# Minibinder mutations against a probable chorismate pyruvate-lyase

The target is a probable chorismate pyruvate-lyase: MSPHWWRWVASTDSLTARLIAAGGARRFSVRLLRQRVGYPFADEARALGIDAKRYVWQREVALCLDGSPWVVARSVAPLATLRGQRLYALGERSLGSWLFRQPGLDRRPLEVTDNLPRFIAADSLWGRRSVFRHGRLALLVQEYFLPAMADELGLPSR

The starting binder is: MKKVSKEEIFEAIIKLSFEQAKELAKLLGLDKDKEFGGSFVIAYMIIENANTEEQKKIIIEYLGK

Backbone model:
């Protein structure tokens, strides 16, 4: 992985804030692709330390600059951990912006992959994920960086 | 019917008995899993998975009883 990509993939701050800054004059928007209750993928259940037969909240979005997807993301939370949170009302607001405003946010270690996303047919260069904790909330956030981002920012293919 | 927020619908579903919440999920076609953990799980299932206009009408009519 190049140093240019490492600065994106390994960042510990809000990806939404970084995309807005890197996008310059481009308009940032969130495109809601799917939000449902269902079962996690087996690897997601392992990352969360839950049984794969437990219901989870699932949110899939594209993070867009001037309407072009730069990142596709899938976020997963066990329903039992959502008490006191109204994530069903988020709409097309950034989950990352909401998450990084929560007091006492704990981020578990980052995992990195060059595998393609399983939830959407998209080419990606790098993917990352980590589990966030806030009070009783446990939220797995998975983000895949798309070729359009690399093209617009002049990032290498790896 | 009146325009009702997701928050109002969620809070109304949570106030249903567990048996009433299961009945509503069945009317919506969302009762495929026999292991509902409680009204909270059902409320999230309904609010996130009941997306058709017919399903939304069923919810409003049920809660208006």
């Amino acid at each position: 992985m190049s140093p240019h990509w490492w600065r994106w993939v390994a960042s510990t701050d809000s990806l939404t804030a970084r995309l807005i800054a890197a996008g310059g004059a481009r308009r940032f928007s969130v495109r809601l692709l799917r939000q449902r209750v269902g079962y996690p993928f087996a690897d997601e259940a392992r990352a969360l330390g839950i049984d794969a037969k437990r219901y989870v909240w699932q949110r899939e979005v594209a993070l867009c600059l001037d309407g072009s997807p730069w990142v596709v993301a899938r976020s997963v939370a066990p329903l039992a951990t959502l008490r006191g949170q109204r994530l069903y009302a988020l709409g097309e607001r950034s989950l990352g912006s909401w998450l990084f405003r929560q007091p006492g946010l704990d981020r578990r270690p980052l995992e990195v992959t060059d595998n393609l996303p399983r939830f959407i047919a998209a080419d990606s260069l790098w993917g990352r994920r980590s589990v966030f904790r806030h009070g009783r909330l446990a939220l797995l956030v998975q983000e895949y960086f798309l070729p359009a981002m690399a093209d617009e920012l002049g990032l290498p293919s790896r | 019917m009146k325009k009702v927020s997701k928050e109002e619908i969620f809070e109304a579903i949570i106030k249903l008995s567990f048996e009433q919440a299961k009945e509503l999920a069945k009317l919506l076609g969302l009762d495929k899993d026999k292991e509902f953990g409680g009204s909270f799980v059902i409320a999230y299932m309904i609010i996130e998975n009941a997306n058709t206009e017919e399903q939304k009408k069923i919810i409003i009519e049920y809660l208006g009883k």

Every structure and outcome here comes from computational prediction, not laboratory measurement.

## Asn49→Leu

Problem: What happens when Asn49, in the binder's third helix, becomes leucine?

Solution: The mutation is predicted to destabilize the complex strongly, so the start remains the incumbent, the best design so far. Asn49 rests against target Val37 and hydrogen-bonds to its backbone. Leucine's side chain cannot make that bond, a likely cause, though the variant has no reliable pose.

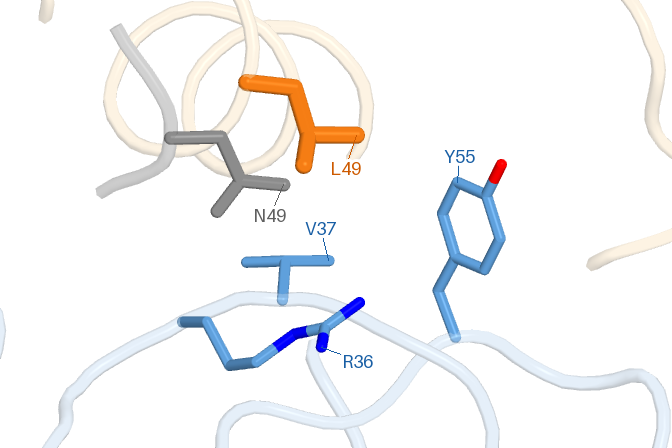
Asn49→Leu, with the old side chain gray, the new one orange, and target Arg36, Val37 and Tyr55 blue. Dashes in these pictures mark polar contacts in a single prediction; some don't hold up in repeat predictions, and the text doesn't count them.

## Glu7→Ser, Asp33→Tyr, Phe40→Met

Problem: How do mutations in the first helix, a loop and the third helix combine?

Solution: Strong destabilization is predicted. Serine cannot keep Glu7's salt bridge to target Arg86, and methionine lacks the ring Phe40 lays against target Leu82 and Arg83. Asp33 only grazes target Tyr39. The new contacts are uncertain, and no single mutation can be blamed.

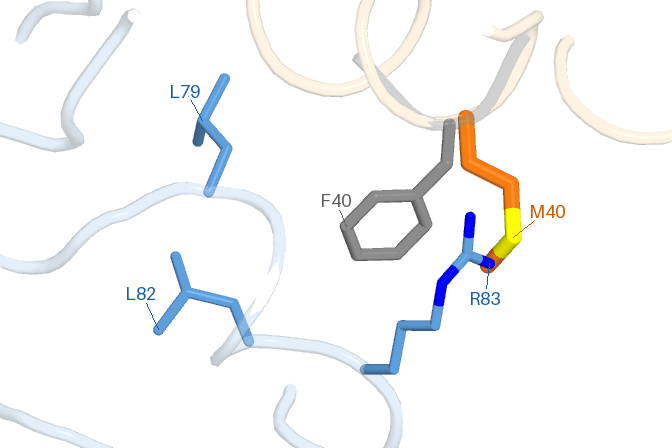
Phe40→Met, overlaid on the incumbent's pose, near target Leu79, Leu82 and Arg83.

## Asp33→Lys, Phe40→Glu, Tyr44→Met

Problem: What if a loop charge reverses and two third-helix aromatics are replaced?

Solution: This is predicted to destabilize the complex. Tyr44 nestles among target Trp57, Leu79, Leu82 and Tyr88, hydrogen-bonding to the target backbone at Gln85 and Leu87. Methionine offers neither ring nor hydroxyl, and Glu40 removes another ring. Lost packing may matter, but the pose is unresolved.

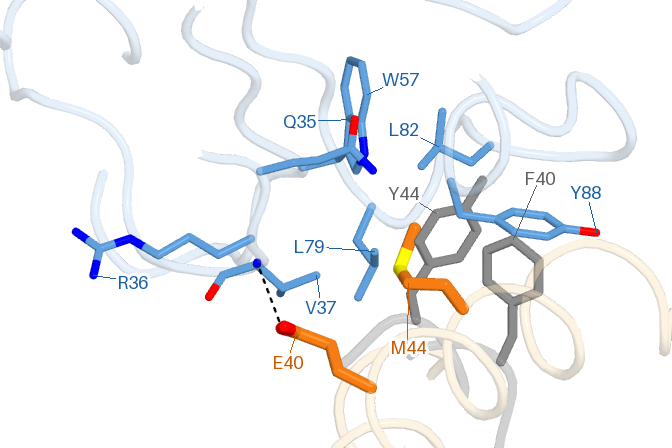
Tyr44→Met and Phe40→Glu, with target Trp57, Leu79, Leu82 and Tyr88.

## Phe40→Tyr, Tyr44→Phe, Asn49→Gln

Problem: How does the third helix respond to three conservative mutations?

Solution: The predicted complex is far less stable, with no dependable pose. Phe44 lacks tyrosine's hydroxyl, Gln49 holds its amide farther out, and Tyr40 adds a polar group. Disturbed hydrogen bonds to the target backbone are one possible explanation.

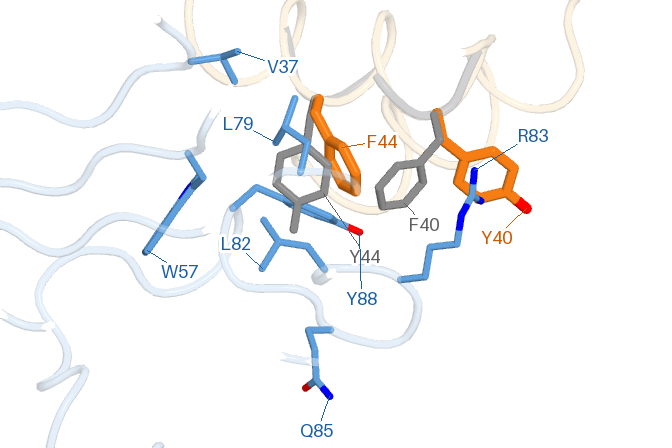
Tyr44→Phe and Phe40→Tyr, overlaid on the incumbent's pose, near target Trp57, Leu82, Arg83 and Gln85.

## Phe40→Gln

Problem: What does glutamine alone do at binder position 40?

Solution: It is predicted to destabilize the complex severely. Its contacts are unknown, but a flexible polar amide probably substitutes poorly for a broad ring against target Leu82 and Arg83.

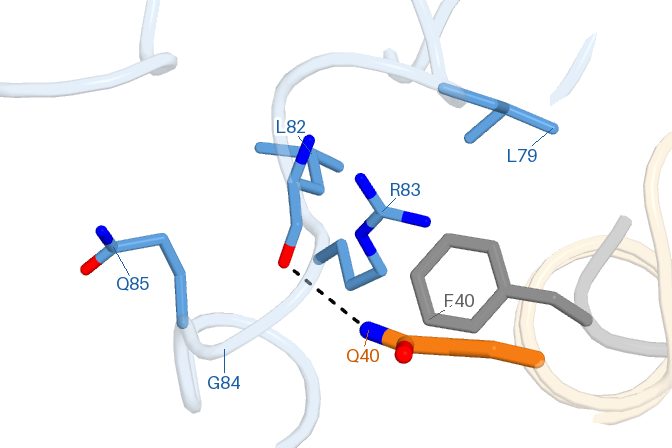
Phe40→Gln beside target Leu82, Arg83 and Gly84.

## Val41→Glu

Problem: What follows when Val41, in the third helix, becomes glutamate?

Solution: The mutation is predicted to stabilize the complex, and this variant becomes the incumbent. Glu41 touches target Leu79, as valine does. Elsewhere, target Arg86 loses its packing and salt bridge with binder Glu7 and meets binder Phe10. These shifts do not clearly explain the gain.

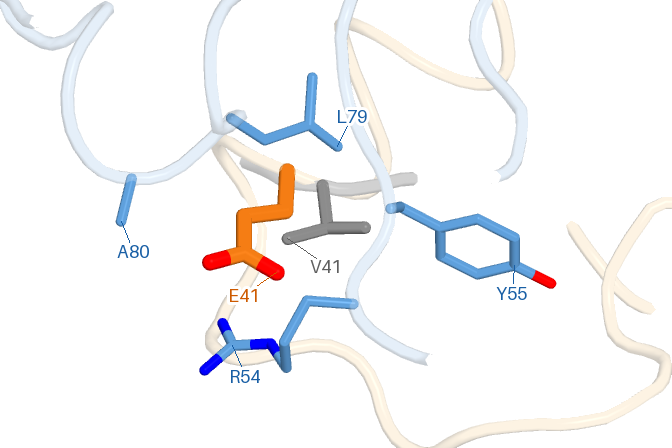
Val41→Glu with target Arg54, Tyr55, Leu79 and Ala80.

## Phe40→Leu

Problem: How does leucine compare with phenylalanine at binder position 40?

Solution: Marked destabilization is predicted. Leu40 keeps contact with target Arg83 but loses target Leu82, while binder Phe10 leaves target Arg86. Binder Glu7 regains its salt bridge and binder Lys34 hydrogen-bonds to target Lys53's backbone, without compensating. Hydrophobicity alone seems insufficient at position 40.

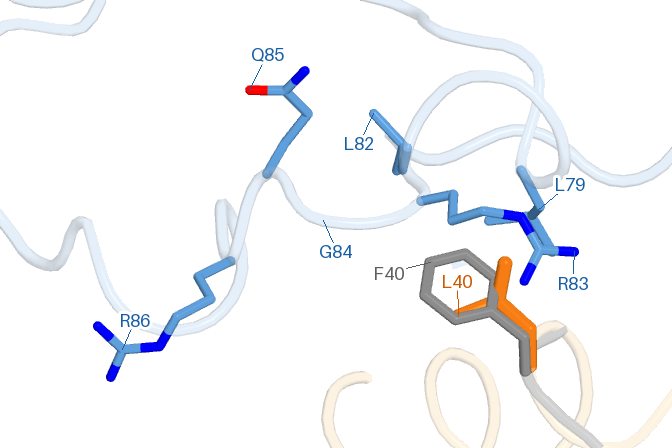
Phe40→Leu near target Leu82, Arg83 and Arg86.

## Phe10→Trp, Asp33→Leu, Met45→Phe

Problem: What comes of enlarging two helical side chains and making a loop residue nonpolar?

Solution: Together they are predicted to destabilize the complex greatly. In the incumbent, Phe10 lies against target Arg86 and Tyr88, Met45 meets target Val37 and Tyr55, and Asp33 has no lasting partner. Bulkier rings may crowd these surfaces, although no trustworthy pose confirms it.

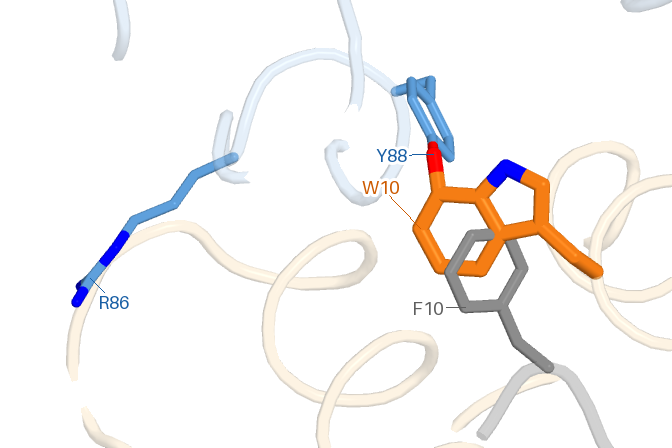
Phe10→Trp beside target Arg86 and Tyr88.

## Glu7→Leu, Glu11→Ser, Glu48→Phe

Problem: What if three helical glutamates become uncharged residues?

Solution: The complex is predicted to lose stability. Phe48 keeps Glu48's packing partners but forfeits hydrogen bonds to target Gln35 and Trp57. Ser11 drops a salt bridge to target Arg86, while Leu7 settles against target Tyr88. Binder Tyr44's backbone bonding shifts from target Gln85 and Leu87 to target Tyr88. Packing apparently cannot repay the polar losses.

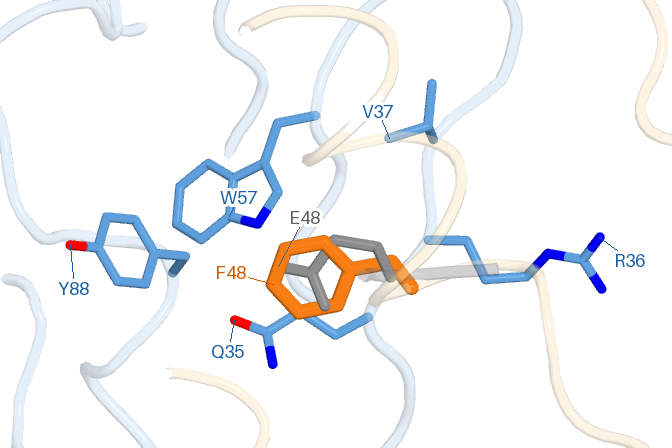
Glu48→Phe among target Gln35, Arg36, Val37, Trp57 and Tyr88.

## Glu7→Val, Asp33→Phe, Asn49→Ile

Problem: How does the binder fare with three polar residues turned hydrophobic?

Solution: The prediction is a heavily destabilized complex of uncertain geometry. Glu7 only brushes target Tyr88 and Asp33 has no steady contact, so suspicion falls on losing Asn49's bond to target Val37.

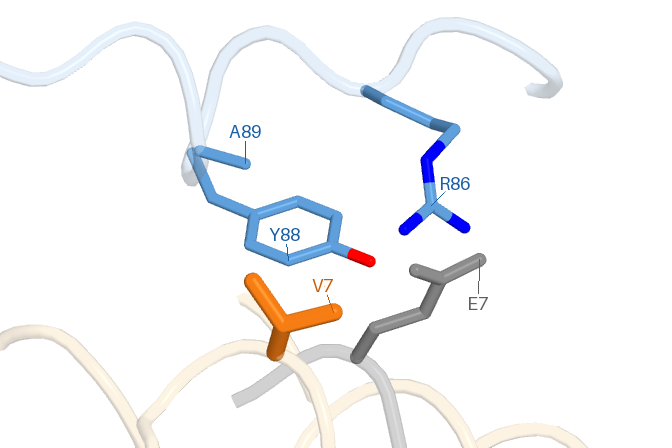
Glu7→Val near target Arg86, Tyr88 and Ala89.

## Asn49→Trp

Problem: What does tryptophan do at binder position 49?

Solution: It is predicted to destabilize the complex sharply, leaving the binder's placement unclear. Tryptophan can donate a hydrogen bond, but its bulky ring probably cannot reproduce asparagine's fit to the backbone of target Val37.

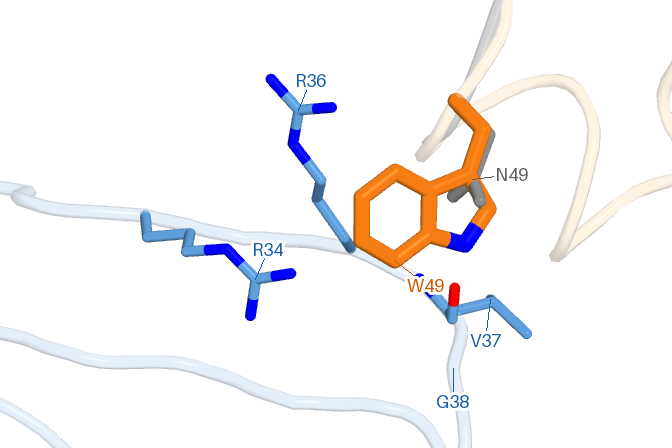
Asn49→Trp, overlaid on the incumbent's pose, near target Arg34, Arg36, Val37 and Gly38.

## Gly38→Asp

Problem: What happens when the binder's loop residue Gly38 becomes aspartate?

Solution: Stabilization is predicted, and Asp38 joins Glu41 in the incumbent. Glycine makes no lasting contact, whereas aspartate forms a salt bridge with target Arg83. Adding this charge pair without sacrificing other contacts plausibly explains the gain.

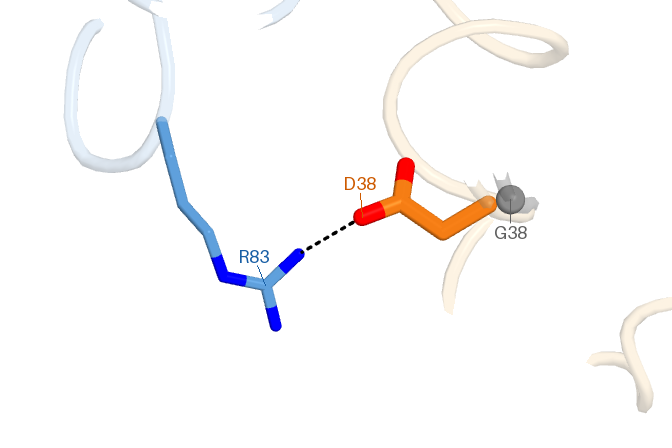
Gly38→Asp beside target Arg83.

## Phe36→Arg

Problem: How does arginine serve in place of the binder's loop residue Phe36?

Solution: The swap is predicted to destabilize the complex. Phe36 leans on target Tyr55, while Arg36 finds no steady partner. The cost likely reflects lost packing between aromatic side chains.

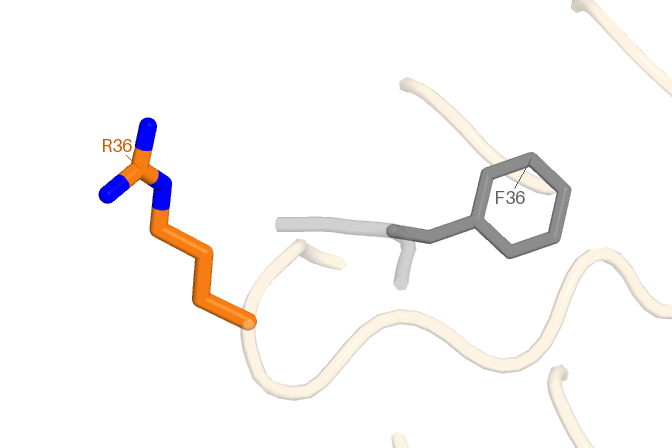
Phe36→Arg, with the incumbent overlaid on the new pose and no target residue close enough to draw.

## Ile47→Met

Problem: What if Ile47, in the third helix, becomes methionine?

Solution: A less stable complex is predicted. Both residues touch target Tyr88, so the contacts do not explain it. Branched isoleucine may simply fit more firmly than flexible methionine.

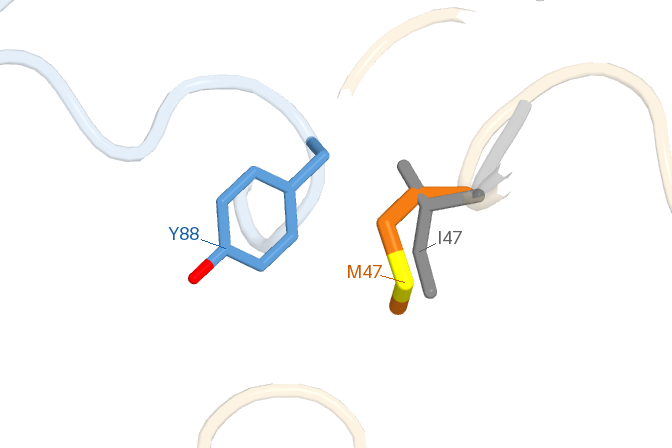
Ile47→Met next to target Tyr88.

## Asp33→Tyr, Lys34→Leu, Asp38→Gly

Problem: What results from removing three charges in the binder's loop?

Solution: The combination is predicted to destabilize the complex substantially. Tyr33 gains contact with target Tyr55, but Leu34 and binder Met45 lose touch with it. Gly38 gives up the salt bridge to target Arg83, and binder Phe10 leaves target Arg86. The missing bridge probably contributes, though it may not explain so large a drop.

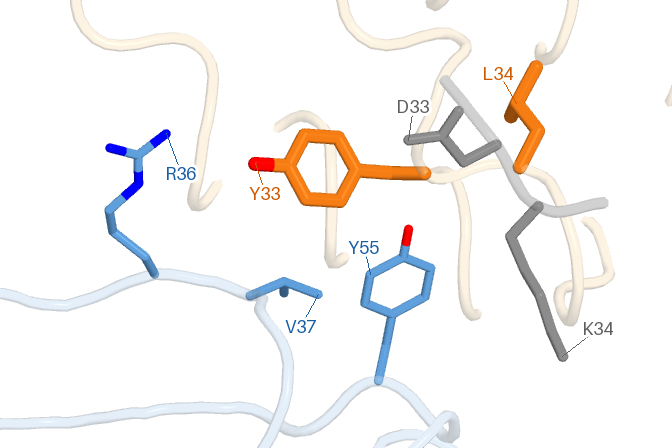
Asp33→Tyr and Lys34→Leu, with the incumbent overlaid on the new pose, near target Arg36, Val37 and Tyr55.

## Lys6→His, Phe10→Ile, Asn49→His

Problem: How do two first-helix mutations combine with histidine at position 49?

Solution: Predicted stability falls steeply, and no clear pose emerges. Lys6 only skims target Tyr88, but Ile10 removes a ring lying against target Arg86 and Tyr88. His49 may also miss asparagine's backbone bond. These effects cannot be separated.

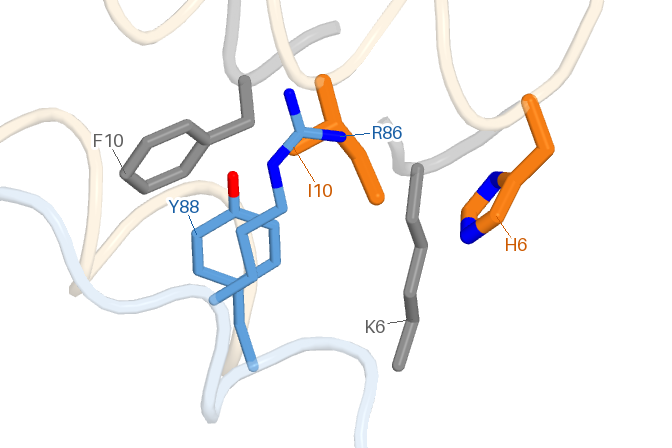
Phe10→Ile and Lys6→His near target Arg86 and Tyr88.

## Lys34→Glu, Phe40→Trp, Met45→Leu

Problem: What does a loop charge reversal do alongside two hydrophobic swaps in the third helix?

Solution: The set is predicted to stabilize the complex, and all three enter the incumbent. Trp40 leaves target Leu82 but spans target Arg83, Gly84 and Arg86, the last of which binder Phe10 releases. Glu34 rests on target Tyr55, Leu45 keeps only target Val37, and binder Glu41 adds target Ala80. The wider ring may help, but the credit belongs to the group.

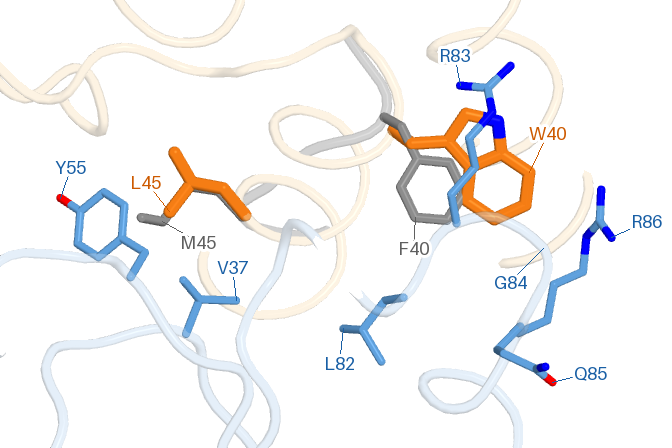
Phe40→Trp and Met45→Leu with target Val37, Tyr55, Arg83, Gly84 and Arg86.

## Glu41→Ile, Tyr44→Trp, Asn49→Phe

Problem: What if the third helix becomes more hydrophobic at these three positions?

Solution: This is predicted to destabilize the complex strongly, so the incumbent stands. Ile41 replaces the glutamate touching target Leu79 and Ala80, while Trp44 and Phe49 replace two hydrogen-bond partners of the target backbone. Losing those bonds is a plausible cause, though the new contacts are unresolved.

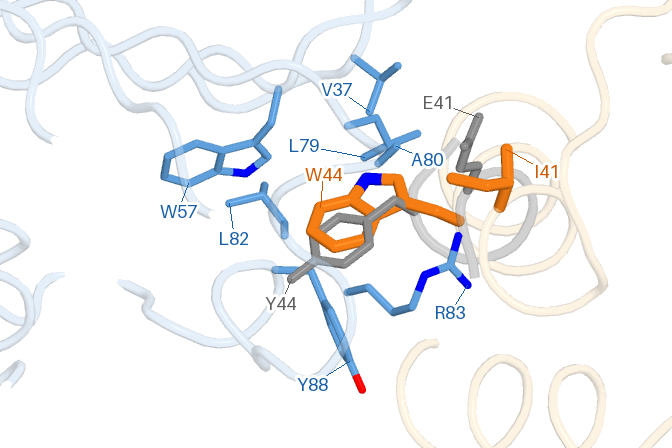
Tyr44→Trp and Glu41→Ile among target Trp57, Leu79, Ala80, Leu82 and Tyr88.

## The final design

The best design carries Lys34→Glu, Gly38→Asp, Phe40→Trp, Val41→Glu and Met45→Leu. Its interface is confidently modelled, and its complex is predicted to be far more stable than the starting one.

Its sequence is: MKKVSKEEIFEAIIKLSFEQAKELAKLLGLDKDEEFGDSWEIAYLIIENANTEEQKKIIIEYLGK

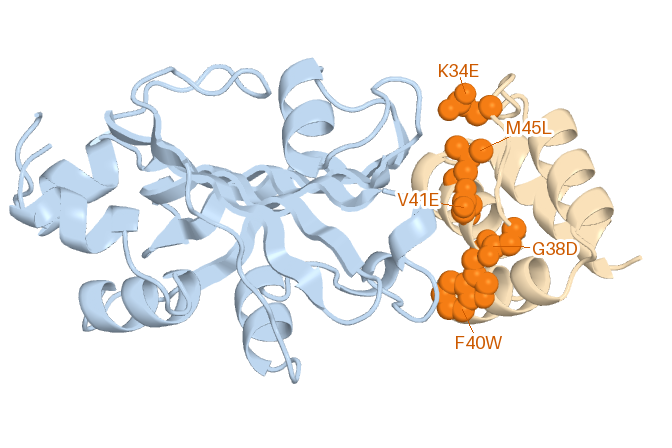
The final complex, with the target pale blue, the binder pale orange and side chains that differ from the start as orange spheres.

## What does this target want from a binder?

The predictions favor a third helix that combines packing with precise hydrogen bonds: Tyr44 to the backbone of target Gln85 and Leu87, Glu48 to target Gln35 and Trp57, and Asn49 to the backbone of target Val37. They also favor phenylalanine or tryptophan at position 40, glutamate over valine at 41, and isoleucine over methionine at 47. Leucine or methionine at 45 covers target Val37.

Around that helix, the favored design pairs acidic Asp38 and Glu11 with target Arg83 and Arg86, and aromatic Phe36 and Phe10 with target Tyr55 and Tyr88, respectively. The predictions argue against non-aromatic residues at 40, arginine at 36, replacing Asn49, and trading hydrogen bonds for hydrophobic bulk. Support for positions 10, 11, 44, 45 and 48 is less direct, since they change only alongside other mutations.